A minibinder against an aspartate carbamoyltransferase regulatory chain

The binder covered an exposed strand edge, the neighboring helix and nearby loops on the aspartate carbamoyltransferase regulatory chain of a Candidatus Woesearchaeota archaeon. Nothing was tested at the bench: all structures and effects on binding were predicted by a model.

Target sequence: MSEIKKEIKIPPIKEGIAIDHIPKNHALKVAQILSLGKEEGMVTVGMNLVSPKMKSKDVLKIEGRDLSDSELNKISIIAPDATVSFIKDYKVEEKIKVQLPKKVENIVKCNNPRCITRHQDVSTRFHVVNKKPLKLRCHYCEKNLLGDEIELI

Starting binder, 91 residues: QDRDRSGAIVIFQNNPDGGRLKLRVVFTDADGDIVGAYRVEFYDDDKDILTVIFEDADGDERMRARLDIDDGRLDVDFLEELFEQIADELE

The two are predicted to dock like this:
Amino acid sequence: MSEIKKEIKIPPIKEGIAIDHIPKNHALKVAQILSLGKEEGMVTVGMNLVSPKMKSKDVLKIEGRDLSDSELNKISIIAPDATVSFIKDYKVEEKIKVQLPKKVENIVKCNNPRCITRHQDVSTRFHVVNKKPLKLRCHYCEKNLLGDEIELI
Amino acid sequence: QDRDRSGAIVIFQNNPDGGRLKLRVVFTDADGDIVGAYRVEFYDDDKDILTVIFEDADGDERMRARLDIDDGRLDVDFLEELFEQIADELE
């Protein structure tokens, strides 16, 4: 009569990070931001997991890892509703929701071949036009970038 | 066309104590039920190739896959190849 939940136990980690609420099929982009593969601790990647909040989600859990502000900003572009848990001694020490900065500097490439940021040593700068759907506008050439057009540096 | 709702959990550890790679892949259907798992059969460090065995929910071997590992480490490129081979083998 009772429905038995299938048991896939994601192993706990002593210390590190867990990134939850990643849009489905985006965990590998987040893994690229983190240069995944250099850690000697345990790594868990969840792809297309059932989520009451999002229908489907991805997750990452990485033992022995922290996050820089630059990495958090890049993650906020790829996974703007993601949450990050910082784990110490098998416990969540801090939990944050990523936040898109109002100005996105030196994080996203402009894909306009005529933009000065592709021909000169000028850091990219974008304004957030919309959060949902994510839309960025280049400060210099005013081109808009949407969703999958957005390429990180 | 509901076949694209499968999920997966990949757990791995590069160079754990004792120097062995750990890899476990578990697949779920759209309801979150386990439909199978990969385990490592062996690792050929001369050629940087893992042979993995797909086992169904009963633990019976259903197929084998060979995965190229650059530099002998599990990284993003490995994960991309793993998911591509799984998609090919399951449909």

Below, target residues are always identified as such, and all others belong to the binder. The binder's first strand paired with the target's edge, with backbone hydrogen bonds joining A8, V10 and F12 to target M47, V45 and V43, respectively. Alongside it, V76, L79 and F83 of the binder's helix lay against the target's helix. This was the first working design.

Trial 1 introduced I11S/V76N. I11 had rested on target P11, M42 and T44, and V76 on target A31, Q32 and L36. Predicted binding was about the same, so the working design stood. S11 only grazed the target, while N76 met target S35 and hydrogen-bonded to the backbone of target L36 and G37. R73 also gained a salt bridge to target E40. New polar contacts may have offset the lost nonpolar ones.

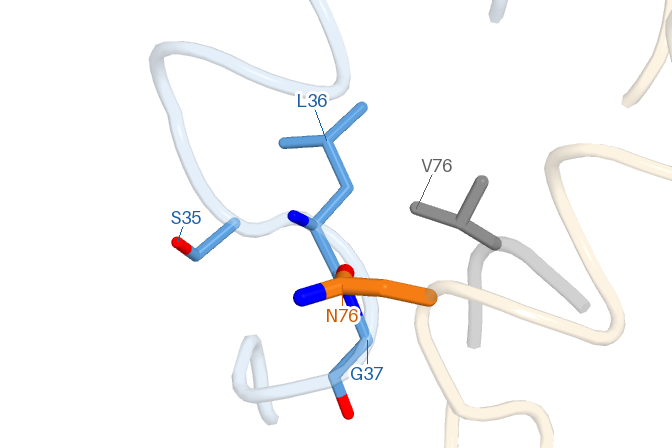
V76N beside target S35, L36 and G37, with the old side chain gray, the new one orange and target residues blue. In every panel, a dashed line is a polar contact in that particular model; some don't hold up in repeat predictions, and the text doesn't count them.

Trial 2, I11Q/D33N, replaced the same isoleucine and a loop aspartate that had no lasting target contact. The pair was expected neither to help nor to hurt and was set aside. Q11 lay against target T44 and hydrogen-bonded to it, while N33 stayed free. Position 11 thus appeared to tolerate polar side chains.

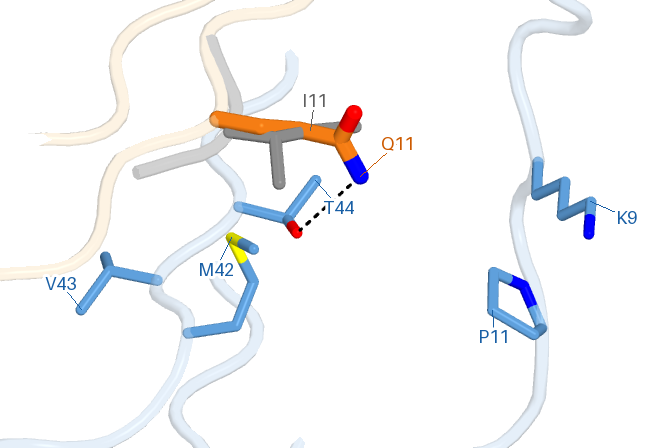
I11Q with target P11, M42 and T44.

In trial 3, A8L/D33K changed that aspartate and the alanine paired with target M47. The variant performed about level with the working design in silico and was not kept. L8 preserved the backbone bond and added side-chain contact with target M47, apparently to little benefit, and K33 found no steady partner.

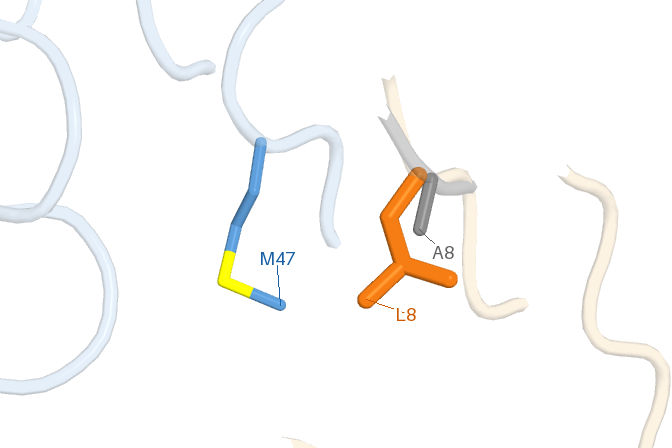
A8L next to target M47.

Trial 4 made G7A/T28Y. G7 had only brushed target M47 and N48, and T28, on the second strand, had touched target I8. The variant was predicted to bind more tightly and became the working design. A7 made light contact with target I8, M47, N48 and L49, and Y28 stayed on target I8. Nearby, D31 gained a backbone bond to target K6 as I34 lost its contacts. Alanine may have stiffened the strand, or tyrosine may have covered the target's isoleucine better, but neither was tested alone.

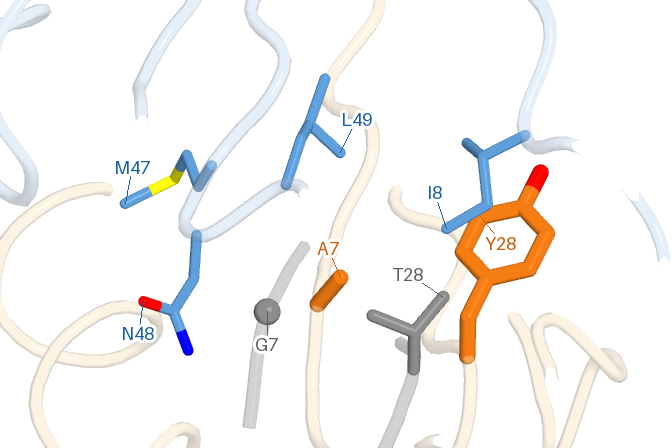
G7A/T28Y with target I8, M47, N48 and L49.

Trial 5, R5D/N14T, altered two loops. R5 had lacked a steady partner, whereas N14 had hydrogen-bonded to the backbone of target G37. The result was a poorer predicted binder. D5 formed a salt bridge with target K5, and T14 touched target G37 but bonded to the backbone of target E39. Perhaps these contacts did not make up for the asparagine's original bond.

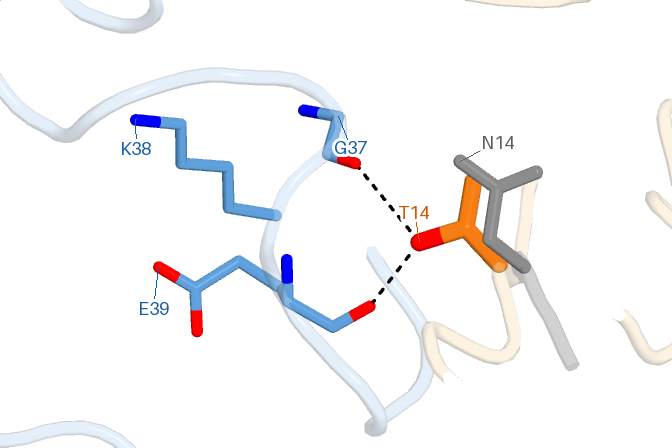
N14T beside target G37, K38 and E39.

Trial 6 brought A8I/Q13P. A8 had paired with target M47, while Q13 had lain across target G41 and M42 and bonded to the backbone of target E40. The mutations were predicted to destabilize the complex. I8 of the binder now faced target I8 and I10, and P13 retained only target G41. A7 took over the pairing with target M47, and V10 lost its bond to target V45, suggesting that the strand had slipped out of register.

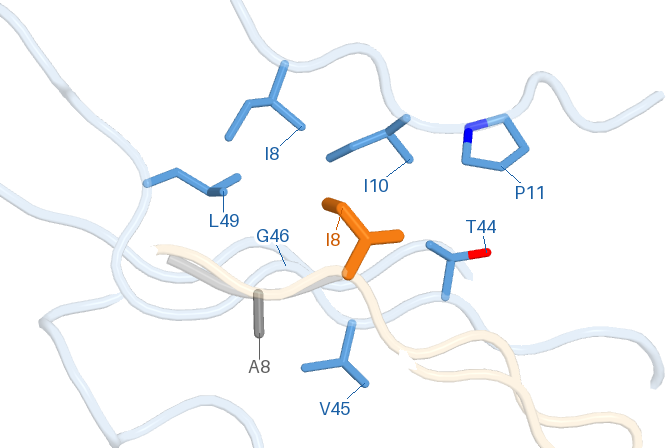
A8I among target I8, I10, V45 and L49.

Trial 7, I9V/F83L, shortened two nonpolar side chains. I9 had contacted target I8 and I10, and F83 target L28, L36 and V45. This variant outperformed the working design in silico and replaced it. V9 kept target I10, and L83 kept target L28 and V45. Meanwhile A7 settled against target N48, and V76 against target S35 and K38. Less bulk may have let strand and helix seat more comfortably, though the contribution of each mutation was unresolved.

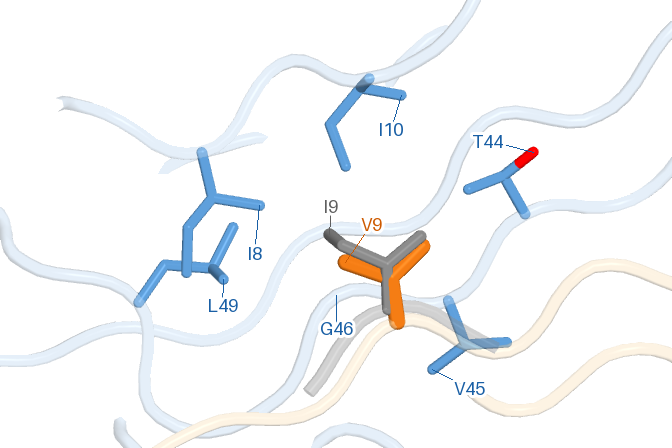
I9V among target I8, I10, T44 and L49.

Trial 8, N14S/R73V, replaced two residues that had each hydrogen-bonded to the backbone of target G37. Binding was predicted to be much weaker. S14 bonded to the backbone of target E39 instead, and V73, whose side chain cannot donate a hydrogen bond, had no stable contact. Releasing both holds on one point of the target loop was a plausible cause.

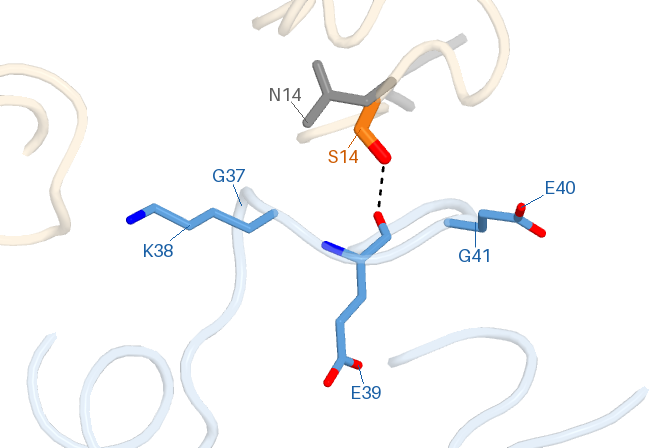
N14S along the target segment from G37 to G41.

In trial 9 the mutations were F12A/D31W. F12 had both paired with and leaned on target V43, while D31 had by now only skimmed target K5 and K6. The variant underperformed severely in silico. It could not be placed on the target with confidence, so no new contacts could be read. Removing the phenyl ring may have emptied an important nonpolar site, although the bulky tryptophan could also have interfered.

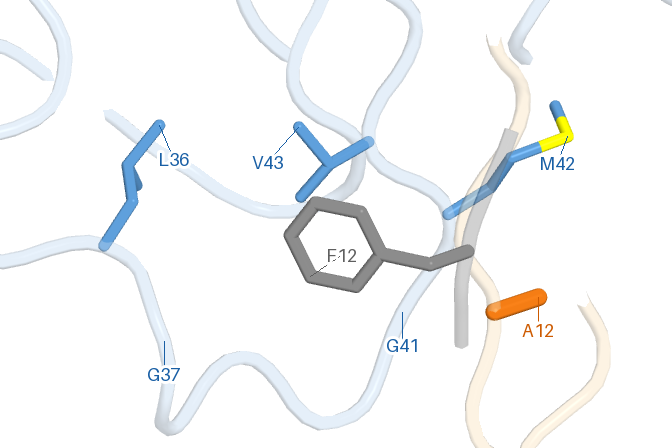
F12A with target L36, M42 and V43.

Trial 10 combined S6L/G18P. The backbone of S6 had bonded to target N48, and G18 lay in a loop without steady target contact. The pair was expected to hurt binding. L6 kept the bond and P18 remained unengaged, while R5 gained contacts with target N48 and S56 and A7 lost its contact with target N48. These exchanges offered no clear explanation.

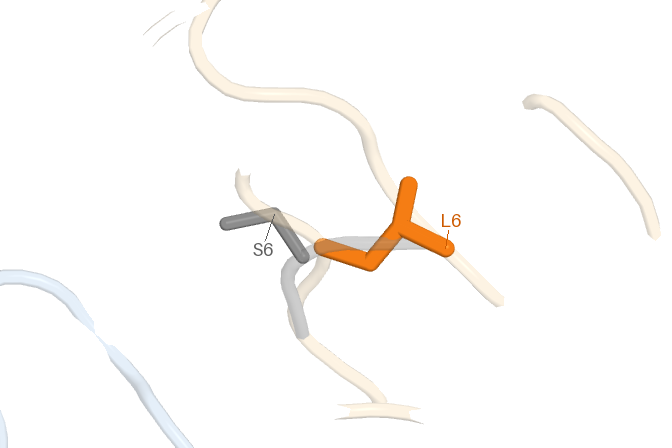
S6L, with no target residue near enough to be drawn.

Trial 11, V10F/N14T, changed the valine paired with target V45 and the asparagine bonded to target G37. It gave a far poorer predicted binder. The binder shifted, F10 lay on target P11 and T44 without the backbone pairing, and T14 scarcely reached target E40. Q13 also lost its bond to target E40. Disturbing the strand and the following loop together probably dislodged the interface.

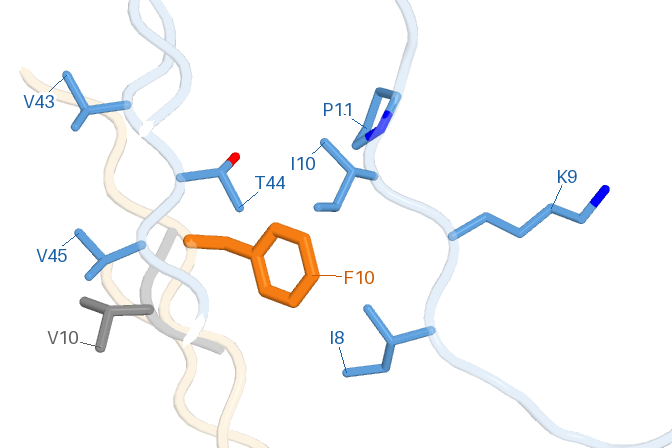
V10F with target P11, T44 and V45.

Trial 12 recombined earlier mutations as S6L/V10F, at positions whose backbones had bonded to target N48 and V45. The variant was predicted to bind more weakly. Both bonds survived, and F10 reached target M47, but A7 drew away from target N48 and N14 lost its bond to target G37. Accommodating the larger side chains may have cost contacts at both ends of the strand.

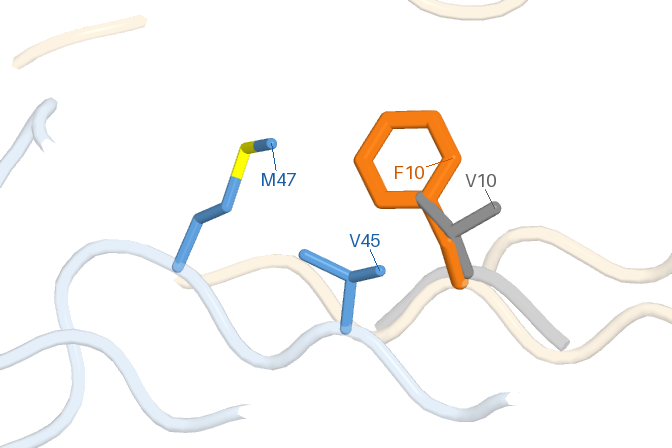
V10F beside target V45 and M47.

Trial 13, Q13Y/L83W, introduced two large aromatic residues. Q13 had engaged target E40, G41 and M42, and L83 had sat on target L28 and V45. The change was predicted to destabilize the complex greatly. No reliable bound arrangement emerged, so crowding by either ring remained only a conjecture.

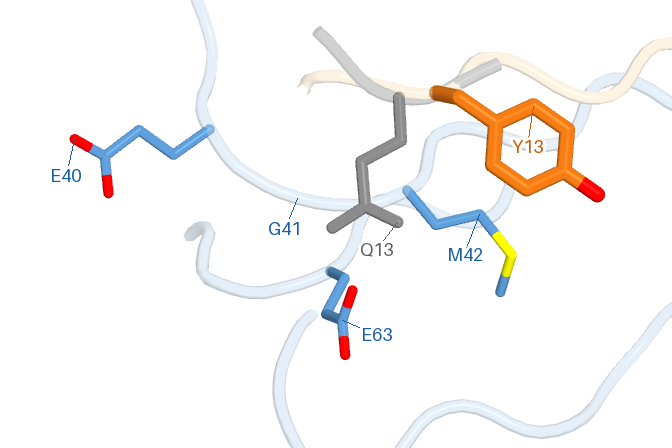
Q13Y with target E40, G41, M42 and E63.

Trial 14 tested A7Y/F12Y, where A7 had touched target N48 and F12 target V43. The variant underperformed in silico. Y7 spanned target N48 and L49, and Y12 kept its hold on target V43 while hydrogen-bonding to target E39. However, V9 lost target I10, and V76 lost target S35 and K38. The local gains seemed to come at the expense of fit elsewhere.

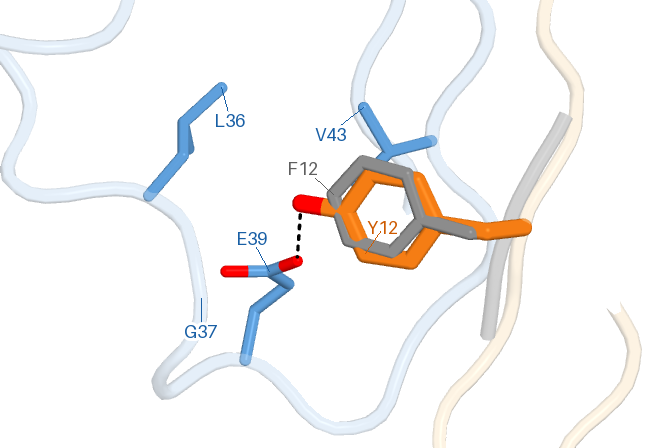
F12Y among target L36, G37, E39 and V43.

In trial 15, V10F/I86M replaced the valine paired with target V45 and a helix isoleucine resting on target M47. Weaker binding was predicted. F10 kept the backbone bond and contacted target M47, while M86 made no lasting contact. The ring may simply have competed with the helix for the same target methionine.

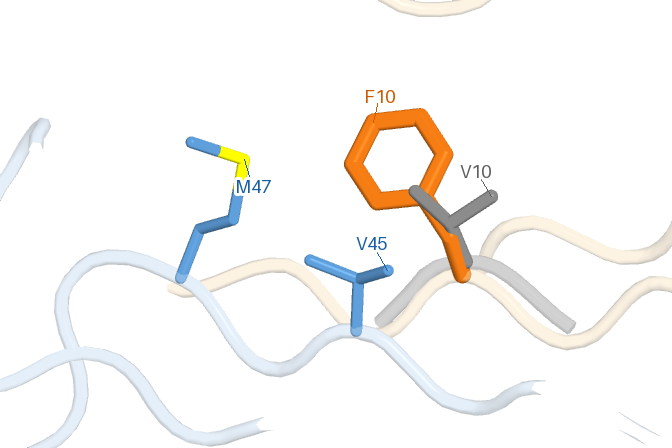
V10F near target V45 and M47.

Trial 16 made S6P/V76A. S6 had supplied a backbone bond to target N48, and V76 had met target S35 and K38. These mutations were expected to hurt. P6 only brushed target M47 and N48, leaving R5 to bond to the latter, and A76 touched target A31. Proline's constrained backbone may have suited the start of the strand poorly, though the smaller helix residue could have contributed.

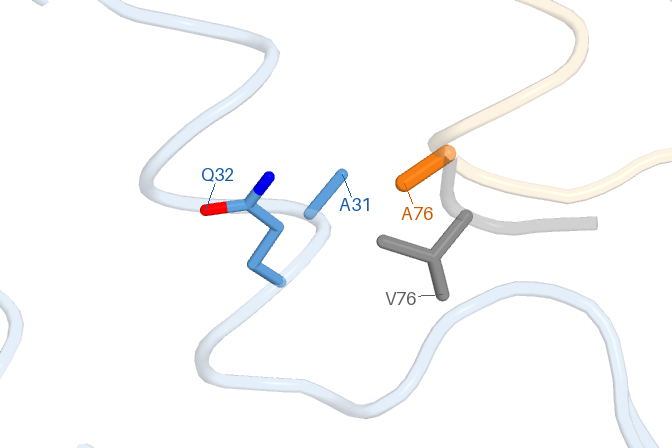
V76A with target A31 and Q32.

Trial 17 introduced Q13K/E80D. Q13 had bonded to the backbone of target E40, and E80 had lain against target L28 and Q32. The variant was predicted to bind far more weakly. K13 still covered target G41 and M42 but lacked the hydrogen bond, and the shorter D80 reached only target L28. The loss of the glutamine's bond, the glutamate's reach or both may have been responsible.

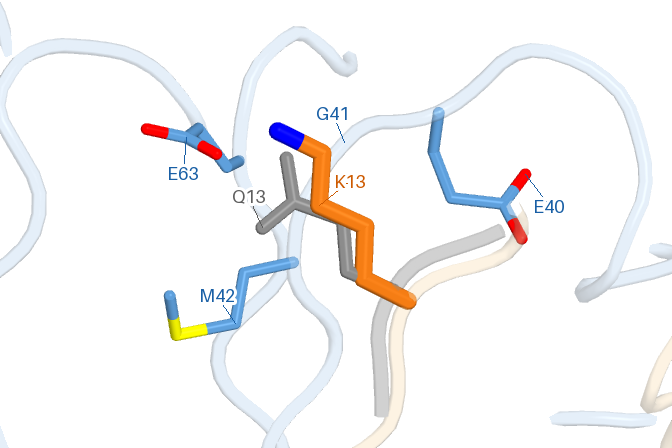
Q13K beside target E40, G41, M42 and E63.

Trial 18, V9W/V76T, changed one valine on target I10 and another on target S35 and K38. It underperformed by a wide margin in silico. W9 spread over target I10, T44, V45, G46 and L49, and T76 bonded to the backbone of target S35 and L36, but the side chain of F12 left target V43. Despite its many contacts, the tryptophan may have distorted the fit of the paired strands.

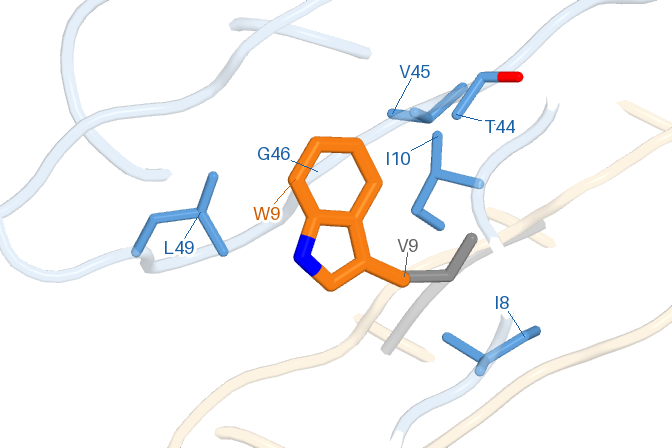
V9W among target I10, T44, V45, G46 and L49.

The best design overall came from trial 7 and carried G7A/I9V/T28Y/F83L. It was a far better predicted binder than the starting design, and its interface was modelled with confidence.

Final sequence: QDRDRSAAVVIFQNNPDGGRLKLRVVFYDADGDIVGAYRVEFYDDDKDILTVIFEDADGDERMRARLDIDDGRLDVDFLEELLEQIADELE

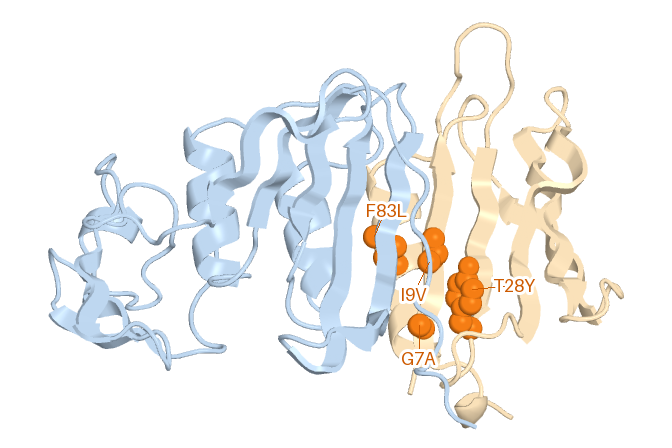
The final complex, with the target pale blue, the binder pale orange and the side chains of G7A/I9V/T28Y/F83L as orange spheres.

The predictions favored a binder that extended the target's sheet, with positions 8, 10 and 12 paired to target M47, V45 and V43 and the backbone of S6 bonded to target N48. Compact nonpolar side chains suited this strand: alanine at 7 and valine at 9 and 10, followed by phenylalanine at 12 against target V43. At the target loop, the preference was for hydrogen-bond donors, with Q13 reaching the backbone of target E40, and N14 and R73 that of target G37. Y28 covered target I8. On the helix, V76 met target S35 and K38, E80 met target L28 and Q32, and the aliphatic L83 and I86 covered target L28, V45 and M47. Positions 11 and 33 tolerated polar replacements.

Because mutations came in pairs, these preferences were inferences. Within that limit, the predictions argued against aromatic bulk at 7, 9, 10 or 13, tryptophan at 83, proline in the pairing strand, and replacing F12 or the donors that held the target loop. They favored preserving the strand pairing and those hydrogen bonds over simply adding contacts.